Student: This site on 4-hydroxybenzoyl-CoA thioesterase offers the edge of a beta strand, with backbone groups available for hydrogen bonding, amid hydrophobic and charged side chains. How does a small binder cover the greasy parts while satisfying the polar ones?

The target is: MKKLRTEKIVYLGECDSQGIVNYPNYFTWFDRNCQKLFSSVGLPLHKMFKEYDIDGVPIVEATSKFKAPARSDDVVKIETWVNQWNGKIFIVEHRLIKDGDVVIEGREVRAWVVRDLSRPSGIRAAQVPEEVIARFTD

The starting minibinder, of 67 residues, is: GKFYARILAEFPGKDEYYLLRVRNDDDDDINYEVEKLTKKEFKKIKEELEEKKKKMDIDEYLDFISQ

Predicted starting complex, target first:
């Protein structure tokens, strides 16, 4: 399976007064990495949404487990991959690596959604196309 | 994005737990509201979400989290 590896320099503006990263910023980094993962297989999200006529691939649920924080001026590595494709949903996993140790693990459930104005949400889930899935296999 | 996802974060070594409420919007920025939880509250919310997922298909669940 395709894994994206990126580097992130932690800036002071992303941290609290003690120099520890504010918790929502980890989620932002993971979401950005998911976008980069899709781009790396030829599916930049804004083009993919238009090509397949979908409303998006929103996160419907996520969890993260933090063994140690990142701090201002750290250089960390972030690994991101689609761990599982399950019809209309898929599971993205992340690892944040500091000094060779995995210190944060993230997991997201995302749905492949099309516009459906008959539903309260305005969307419904649809089957992920096999040609999309195939791009993430080695 | 048009909906509010609930994201649970835990720091077991610090005994800290958080709920992030995320509204996606059309300009790629993600807006957060962060609420610190007790361990008891975290467990209760986690159990509620797991129970809803078991009772609902994905479209019903999307409707649920978009309200």
């Amino acid at each position: 399976m395709k894994k994206l590896r990126t580097e992130k320099i932690v800036y002071l503006g992303e941290c609290d007064s003690q120099g520890i990263v504010n918790y929502p910023n980890y989620f932002t980094w993971f979401d950005r990495n998911c976008q980069k993962l899709f781009s790396s297989v030829g599916l930049p999200l804004h083009k993919m949404f238009k090509e397949y006529d979908i409303d998006g691939v929103p996160i419907v649920e996520a969890t993260s487990k933090f063994k140690a924080p990142a701090r201002s001026d750290d250089v960390v590595k972030i690994e991101t991959w689609v761990n599982q494709w399950n019809g209309k949903i898929f599971i993205v996993e992340h690892r944040l690596i500091k000094d060779g140790d995995v210190v944060i693990e993230g997991r997201e459930v995302r749905a492949w959604v099309v516009r459906d104005l008959s539903r309260p949400s305005g969307i419904r889930a649809a089957q992920v196309p096999e040609e999309v899935i195939a791009r993430f296999t080695d | 994005g048009k909906f509010y996802a609930r994201i649970l974060a835990e720091f077991p070594g610090k005994d800290e737990y958080y709920l992030l409420r995320v509204r996606n919007d059309d300009d790629d920025d993600i807006n957060y509201e962060v609420e610190k939880l007790t361990k008891k509250e975290f467990k209760k919310i986690k159990e509620e979400l797991e129970e809803k997922k078991k009772k609902m298909d994905i479209d019903e669940y999307l409707d649920f989290i978009s309200q």

Tutor: It lays its first strand along target A62 to F66, rests its sheet near target Y23, P24 and F27, and sets its second helix against target R119 to A125. Every structure and outcome here is computed rather than measured, with effects judged by comparing the scores of predicted interfaces.

Student: The first design is F3V+Y61K. Binder F3, in a loop, lies against target P58, while Y61, in the second helix, only grazes target V60 and E61. What happens?

Tutor: Predicted binding is weaker, so the start remains the running best. V3 has no steady contact, and although K61 meets target V60, binder I65 loses it. Removing aromatic surface may be the cost, but the two changes cannot be separated.

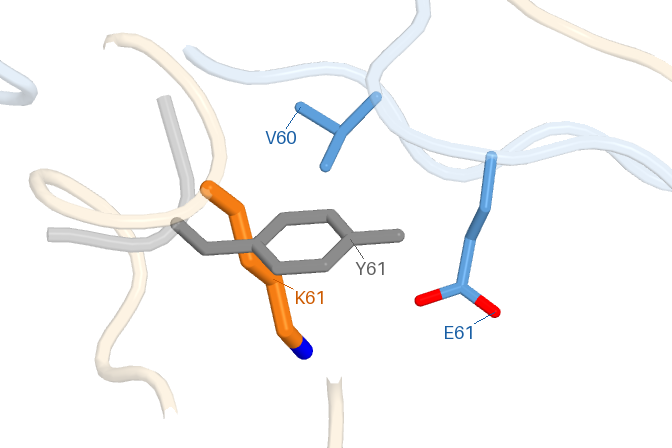
Y61K beside target V60 and E61, with the old side chain gray, the new one orange and target residues blue. Dashes in these pictures mark polar contacts in a single prediction; the text goes by what most predictions agree on, which may be fewer bonds.

Student: What about Y4F+K53M? Y4, in the first strand, has no lasting contact, and K53, in the first helix, forms a salt bridge with target E61.

Tutor: Predicted affinity increases greatly, and this becomes the running best. F4 brushes target I59 and V60, and M53 rests on target E61 without the charge pair. Binder R6 gains backbone hydrogen bonds to target V60 and A62, and binder L8 meets target T63, though the sheet loses contact with target P24. Longer strand pairing plausibly explains the gain, and either change could be responsible.

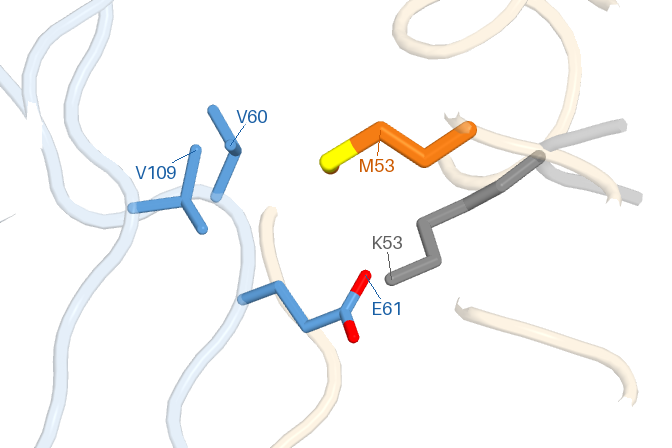
K53M with target V60, E61 and V109.

Student: On that background comes R6H+K46L+D63T+S66L. R6 makes those new backbone bonds, and K46 skims target T63. In the second helix, D63 forms a salt bridge with target R119, touches P120 and hydrogen bonds to S121, which binder S66 also contacts.

Tutor: Computed binding goes down sharply. H6 keeps the bond to target A62 but loses V60, and T63 on the binder makes no steady contact. L46 stays peripheral, and L66 reaches target I123. The lost aspartate network and shorter pairing are both likely costs.

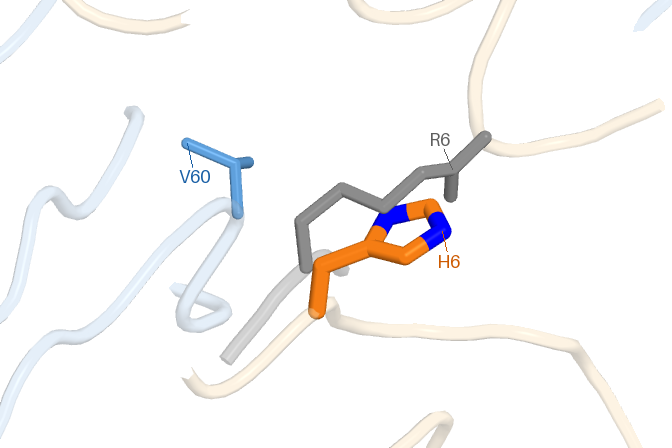
R6H with target V60.

Student: How does F4Y+A9V+P12E+L62I fare? F4 brushes target I59 and V60, and A9 is just within reach of target S64 and F66. P12, in a loop, lies on target K65, and L62, in the second helix, on target V60 and I123.

Tutor: It is inferior to the running best by the score. Yet V9 now nestles against target Y23, F27 and F66, while E12 bonds to the backbone of target F66 and contacts K67. I62 keeps its partners, and Y4 remains marginal. The contacts do not explain the decline.

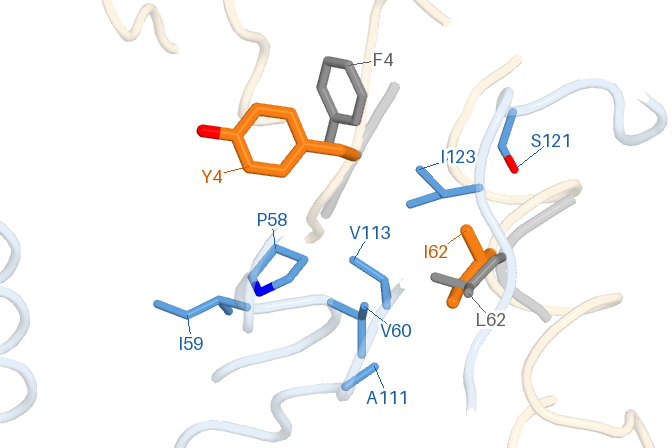
L62I and F4Y with target P58, I59, V60 and I123 among the residues drawn.

Student: And L8V alone? L8 pairs with the backbone of target A62 and S64 and leans on target T63.

Tutor: Predicted affinity decreases. V8 keeps the same partners, so the cause is probably subtle. Valine generally suits strands, but its shorter side chain may cover less of the target here.

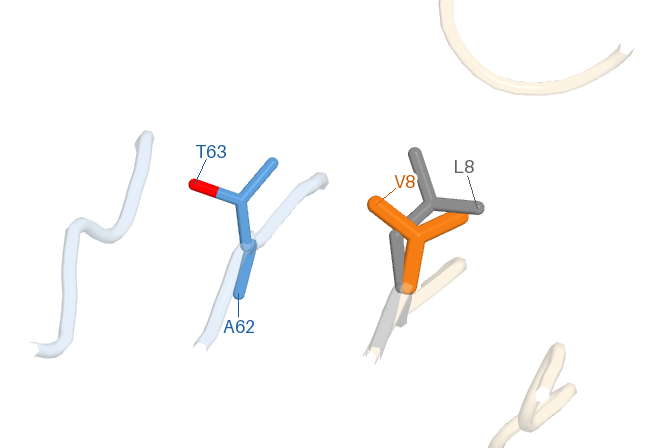
L8V with target A62 and T63.

Student: Next is Y61R+D63I. In the running best, Y61 hydrogen bonds to target E61, and D63 holds the target loop from R119 to S121.

Tutor: Predicted binding is much weaker. R61 forms a salt bridge with target E61 and bonds to the backbone of target V60, but binder R6 loses its own bond to V60. I63 merely grazes target S121. An isoleucine side chain cannot replace aspartate's charge or hydrogen bonds, which again suggests, without isolating it, that D63 matters.

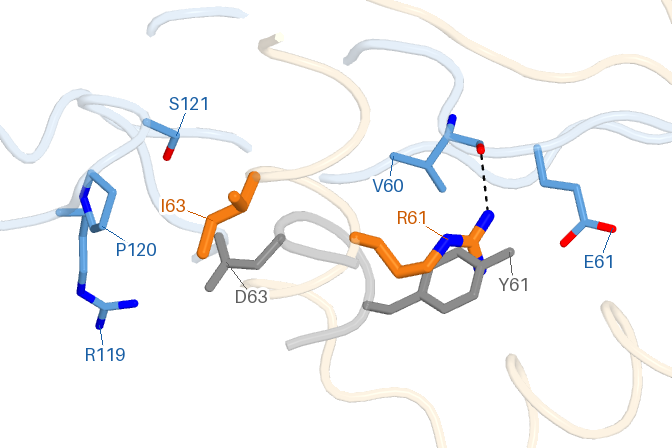
D63I and Y61R with target V60, E61, R119, P120 and S121.

Student: What of P12D+D59F+E60W+Y61K? P12 touches target K65. D59 lies against target R119 and R124 and bonds to the backbone of A125. E60 has a faint contact with target R119, and Y61 bonds to target E61.

Tutor: This is far inferior by the score. The binder cannot be placed with confidence, so there are no new contacts to interpret. Trading two acidic residues for bulky aromatics near target arginines could be unfavorable, but that is conjecture.

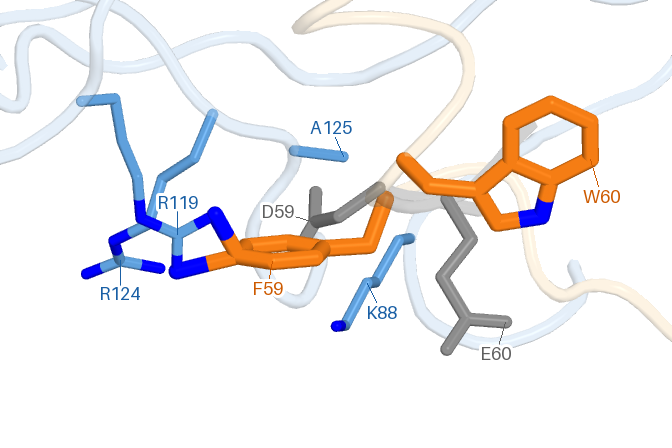
D59F and E60W with target K88, R119, R124 and A125.

Student: Then L8K, at the leucine that pairs with target A62 and S64 and covers T63?

Tutor: Computed binding goes down steeply. K8 keeps its backbone bonds but no longer covers target T63. Binder R6 gains a salt bridge with target E61 while losing its backbone bond to V60. Position 8 seems to need nonpolar bulk, perhaps because a charge is costly to shield from water there.

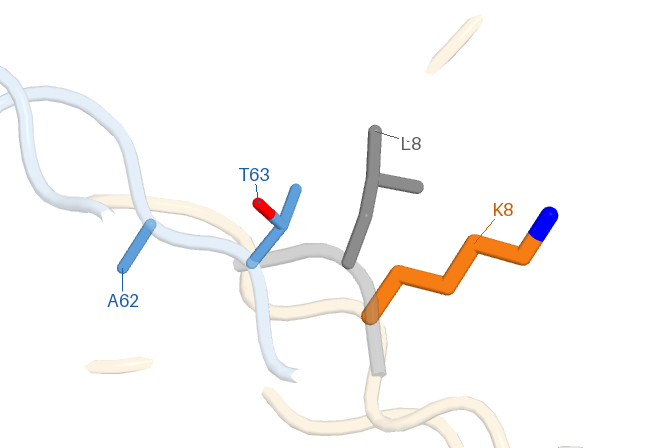
L8K with target A62 and T63.

Student: Consider E10W+L62T. E10 pairs with the backbone of target S64 and F66 and touches K65, and L62 sits on target V60 and I123.

Tutor: Predicted affinity decreases. W10 has the same partners as the glutamate, while T62 keeps target V60 and loses I123. Nearby, binder D63 loses part of its hold on the target loop, and binder I58 leaves target A125. A smaller, more polar residue at 62 may seat the helix less well.

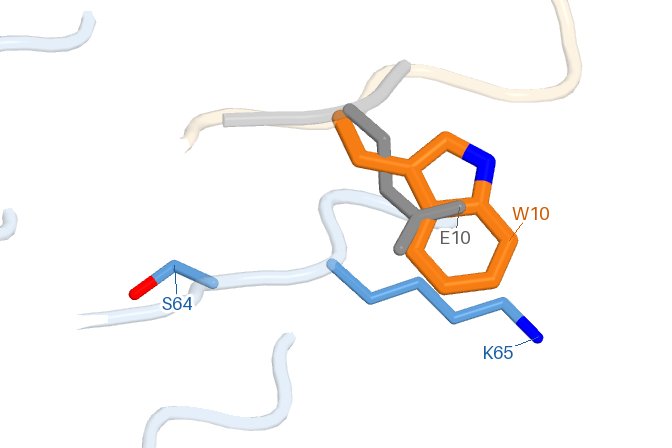
E10W with target S64 and K65.

Student: What does I7V+F11M+L20T+I58V do? I7 contacts target F27 and A62, F11 contacts target Y23 and F66, and L20 skims target Y23. I58, in the second helix, meets target K88, I89 and A125.

Tutor: It makes predicted binding far weaker. V7, T20 and V58 keep their partners, but M11 loses target Y23, and binder Y61 loses its bond to target E61. Trimming several hydrophobic side chains together probably loosens the fit even where contacts persist.

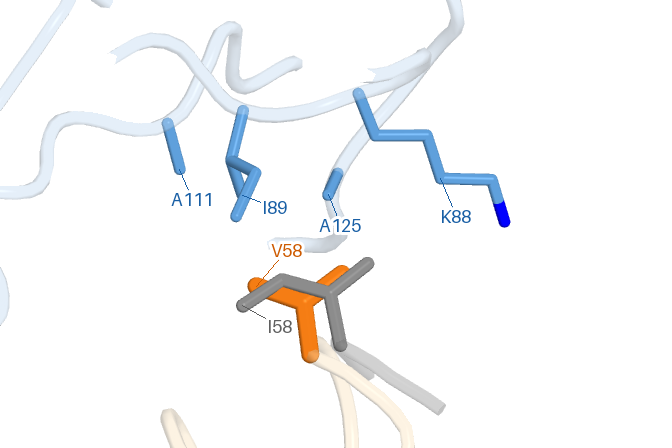
I58V with target K88, I89, A111 and A125.

Student: And L8F? The leucine still lies over target T63, between its backbone partners A62 and S64.

Tutor: Computed binding goes up, and L8F joins Y4F+K53M in the running best. F8 keeps the pairing and the contact with target T63. Binder K46 now also rests on T63, and binder L20 on target F27, although binder E50 comes near the like charge of target E61. A broad nonpolar ring may fill this space better than leucine, valine or lysine.

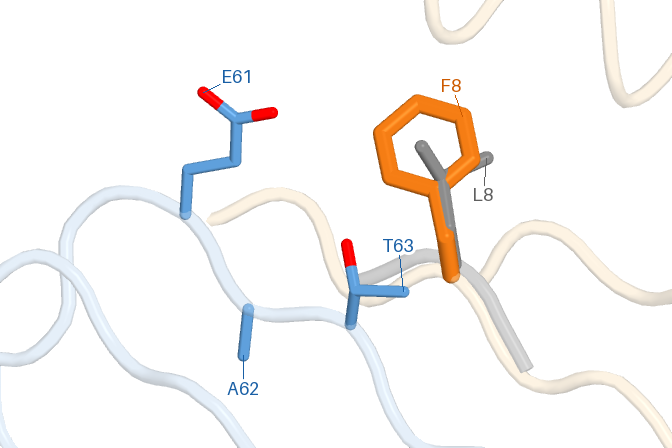
L8F with target E61, A62 and T63.

Student: From there, what about F8M+F11Q? F8 covers target T63, and F11 lies against target Y23 and F66.

Tutor: There is a large decrease in predicted affinity. M8 retains the backbone bonds and target T63, which binder K46 loses. Q11 hydrogen bonds to target Y23 and still touches F66. Flexible chains seem to be poor substitutes for these rings, though each one's share is unknown.

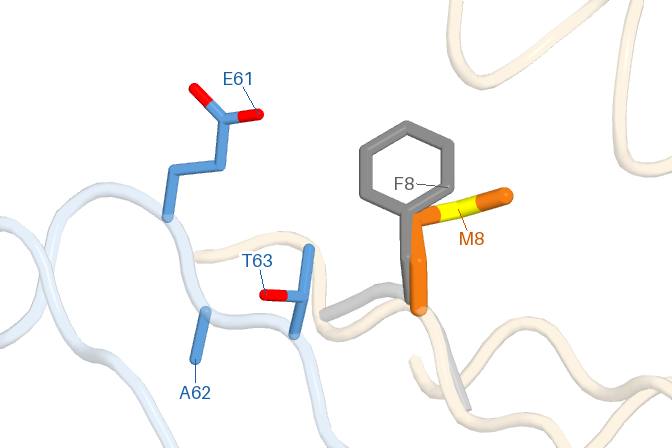
F8M with target E61, A62 and T63.

Student: How about F3V+V34Y? By now F3 has no steady target contact, and V34, in the third strand, only just reaches target Y23.

Tutor: By the score, that design is far inferior. V3 has no steady partner either, while Y34 settles against target Y23 and P24, and binder Y18 also meets Y23. These added contacts do not account for the result. An effect on the binder's own fold is possible.

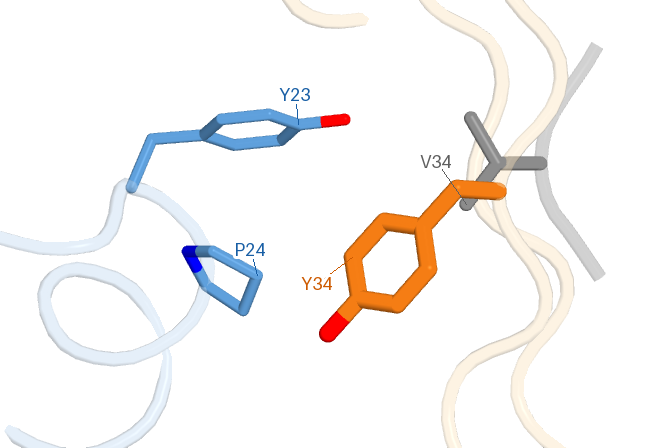
V34Y with target Y23 and P24.

Student: Now take K2L+F3K+F8I+I58F. K2 grazes target S121, F3 has no regular partner, F8 covers target T63, and I58 lies on target I89 and A125.

Tutor: Computed binding goes down a long way. L2 finds target I59, K3 finds nothing steady, and F58 adds target V60 and A111. However, I8 and binder K46 both lose target T63, and binder L62 loses target I123. Like valine, isoleucine branches close to the backbone and may fit position 8 poorly, or the larger F58 may shift the helix.

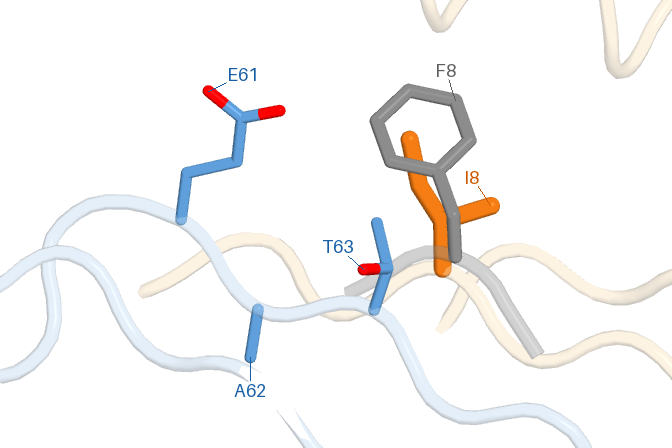
F8I with target E61, A62 and T63.

Student: What happens with D15G+Y18K+M53R+Y61F? In the second strand, D15 has no steady contact and Y18 skims target Y23. M53 rests on target E61 and V109, and Y61 now touches target E61 only lightly.

Tutor: Predicted binding is stronger, and all four changes enter the running best. R53 keeps both partners and adds a salt bridge with target E61. F61 lies on target V60, K18 lies on target Y23, and G15 has no steady partner. Binder L49 gains target E61, while binder F8 and K46 lose their packing against target T63. The charge pair and the cover over V60 are plausible contributors, but neither is tested alone.

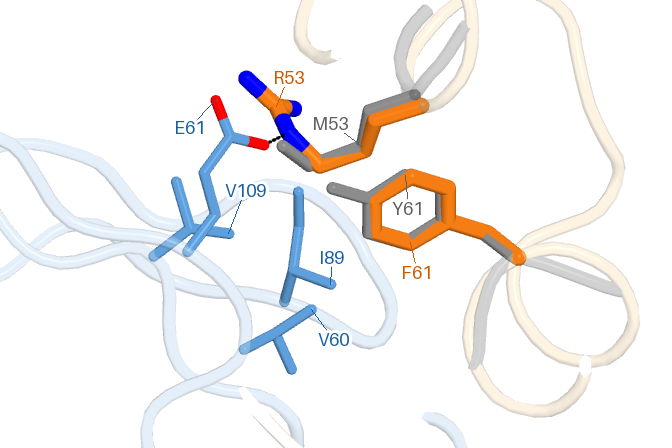
M53R and Y61F with target V60, E61, I89 and V109.

Student: And E33D? E33, in the third strand, has no consistent contact with the target.

Tutor: Predicted affinity is essentially unchanged, and the running best stays as it is. D33 has no such contact either, so shortening the side chain while keeping its charge probably matters little.

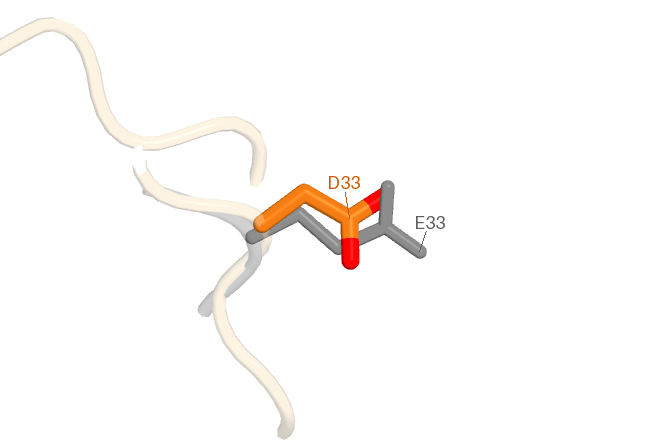
E33D, with no target residue close enough to be drawn.

Student: Which design is best overall?

Tutor: The one carrying Y4F+L8F+D15G+Y18K+K53R+Y61F relative to the start. Its predicted binding is far stronger than the starting design's, and its interface is modelled with confidence.

Its sequence is: GKFFARIFAEFPGKGEYKLLRVRNDDDDDINYEVEKLTKKEFKKIKEELEEKRKKMDIDEFLDFISQ

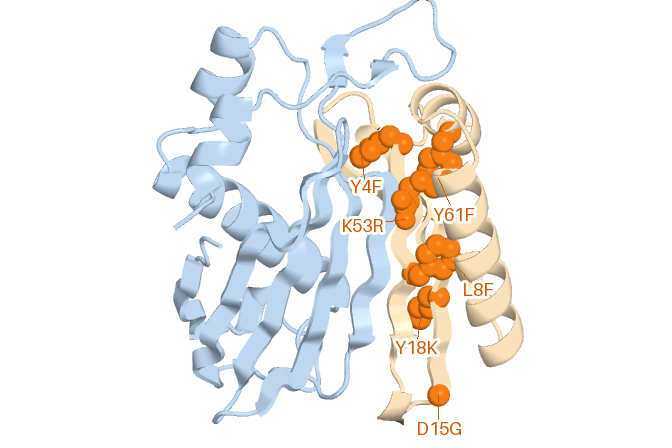
The whole final complex, with the target pale blue, the binder pale orange and side chains that differ from the start as orange spheres.

Student: So what does this target want from a binder?

Tutor: The predictions favor a strand whose positions 6, 8 and 10 pair with the backbone of target V60, A62, S64 and F66. The clearest side chain evidence is at binder position 8, where single changes put phenylalanine above leucine, valine below leucine, and lysine far below it.

The rest is inferred from combined changes. The predictions favor substantial hydrophobic residues at binder 7 and 11, facing target F27, Y23 and F66, and at binder 58, 61 and 62, facing target I89, V60 and I123. They favor aspartates at binder 59 and 63, where target R119, S121 and the backbone of A125 offer polar partners. At binder 53, a long side chain such as methionine or arginine fits beside target E61.

They argue against replacing those aspartates, shrinking the hydrophobic residues or making them polar, and shortening the strand pairing. Extra contacts elsewhere do not reliably make up for those losses in predicted binding.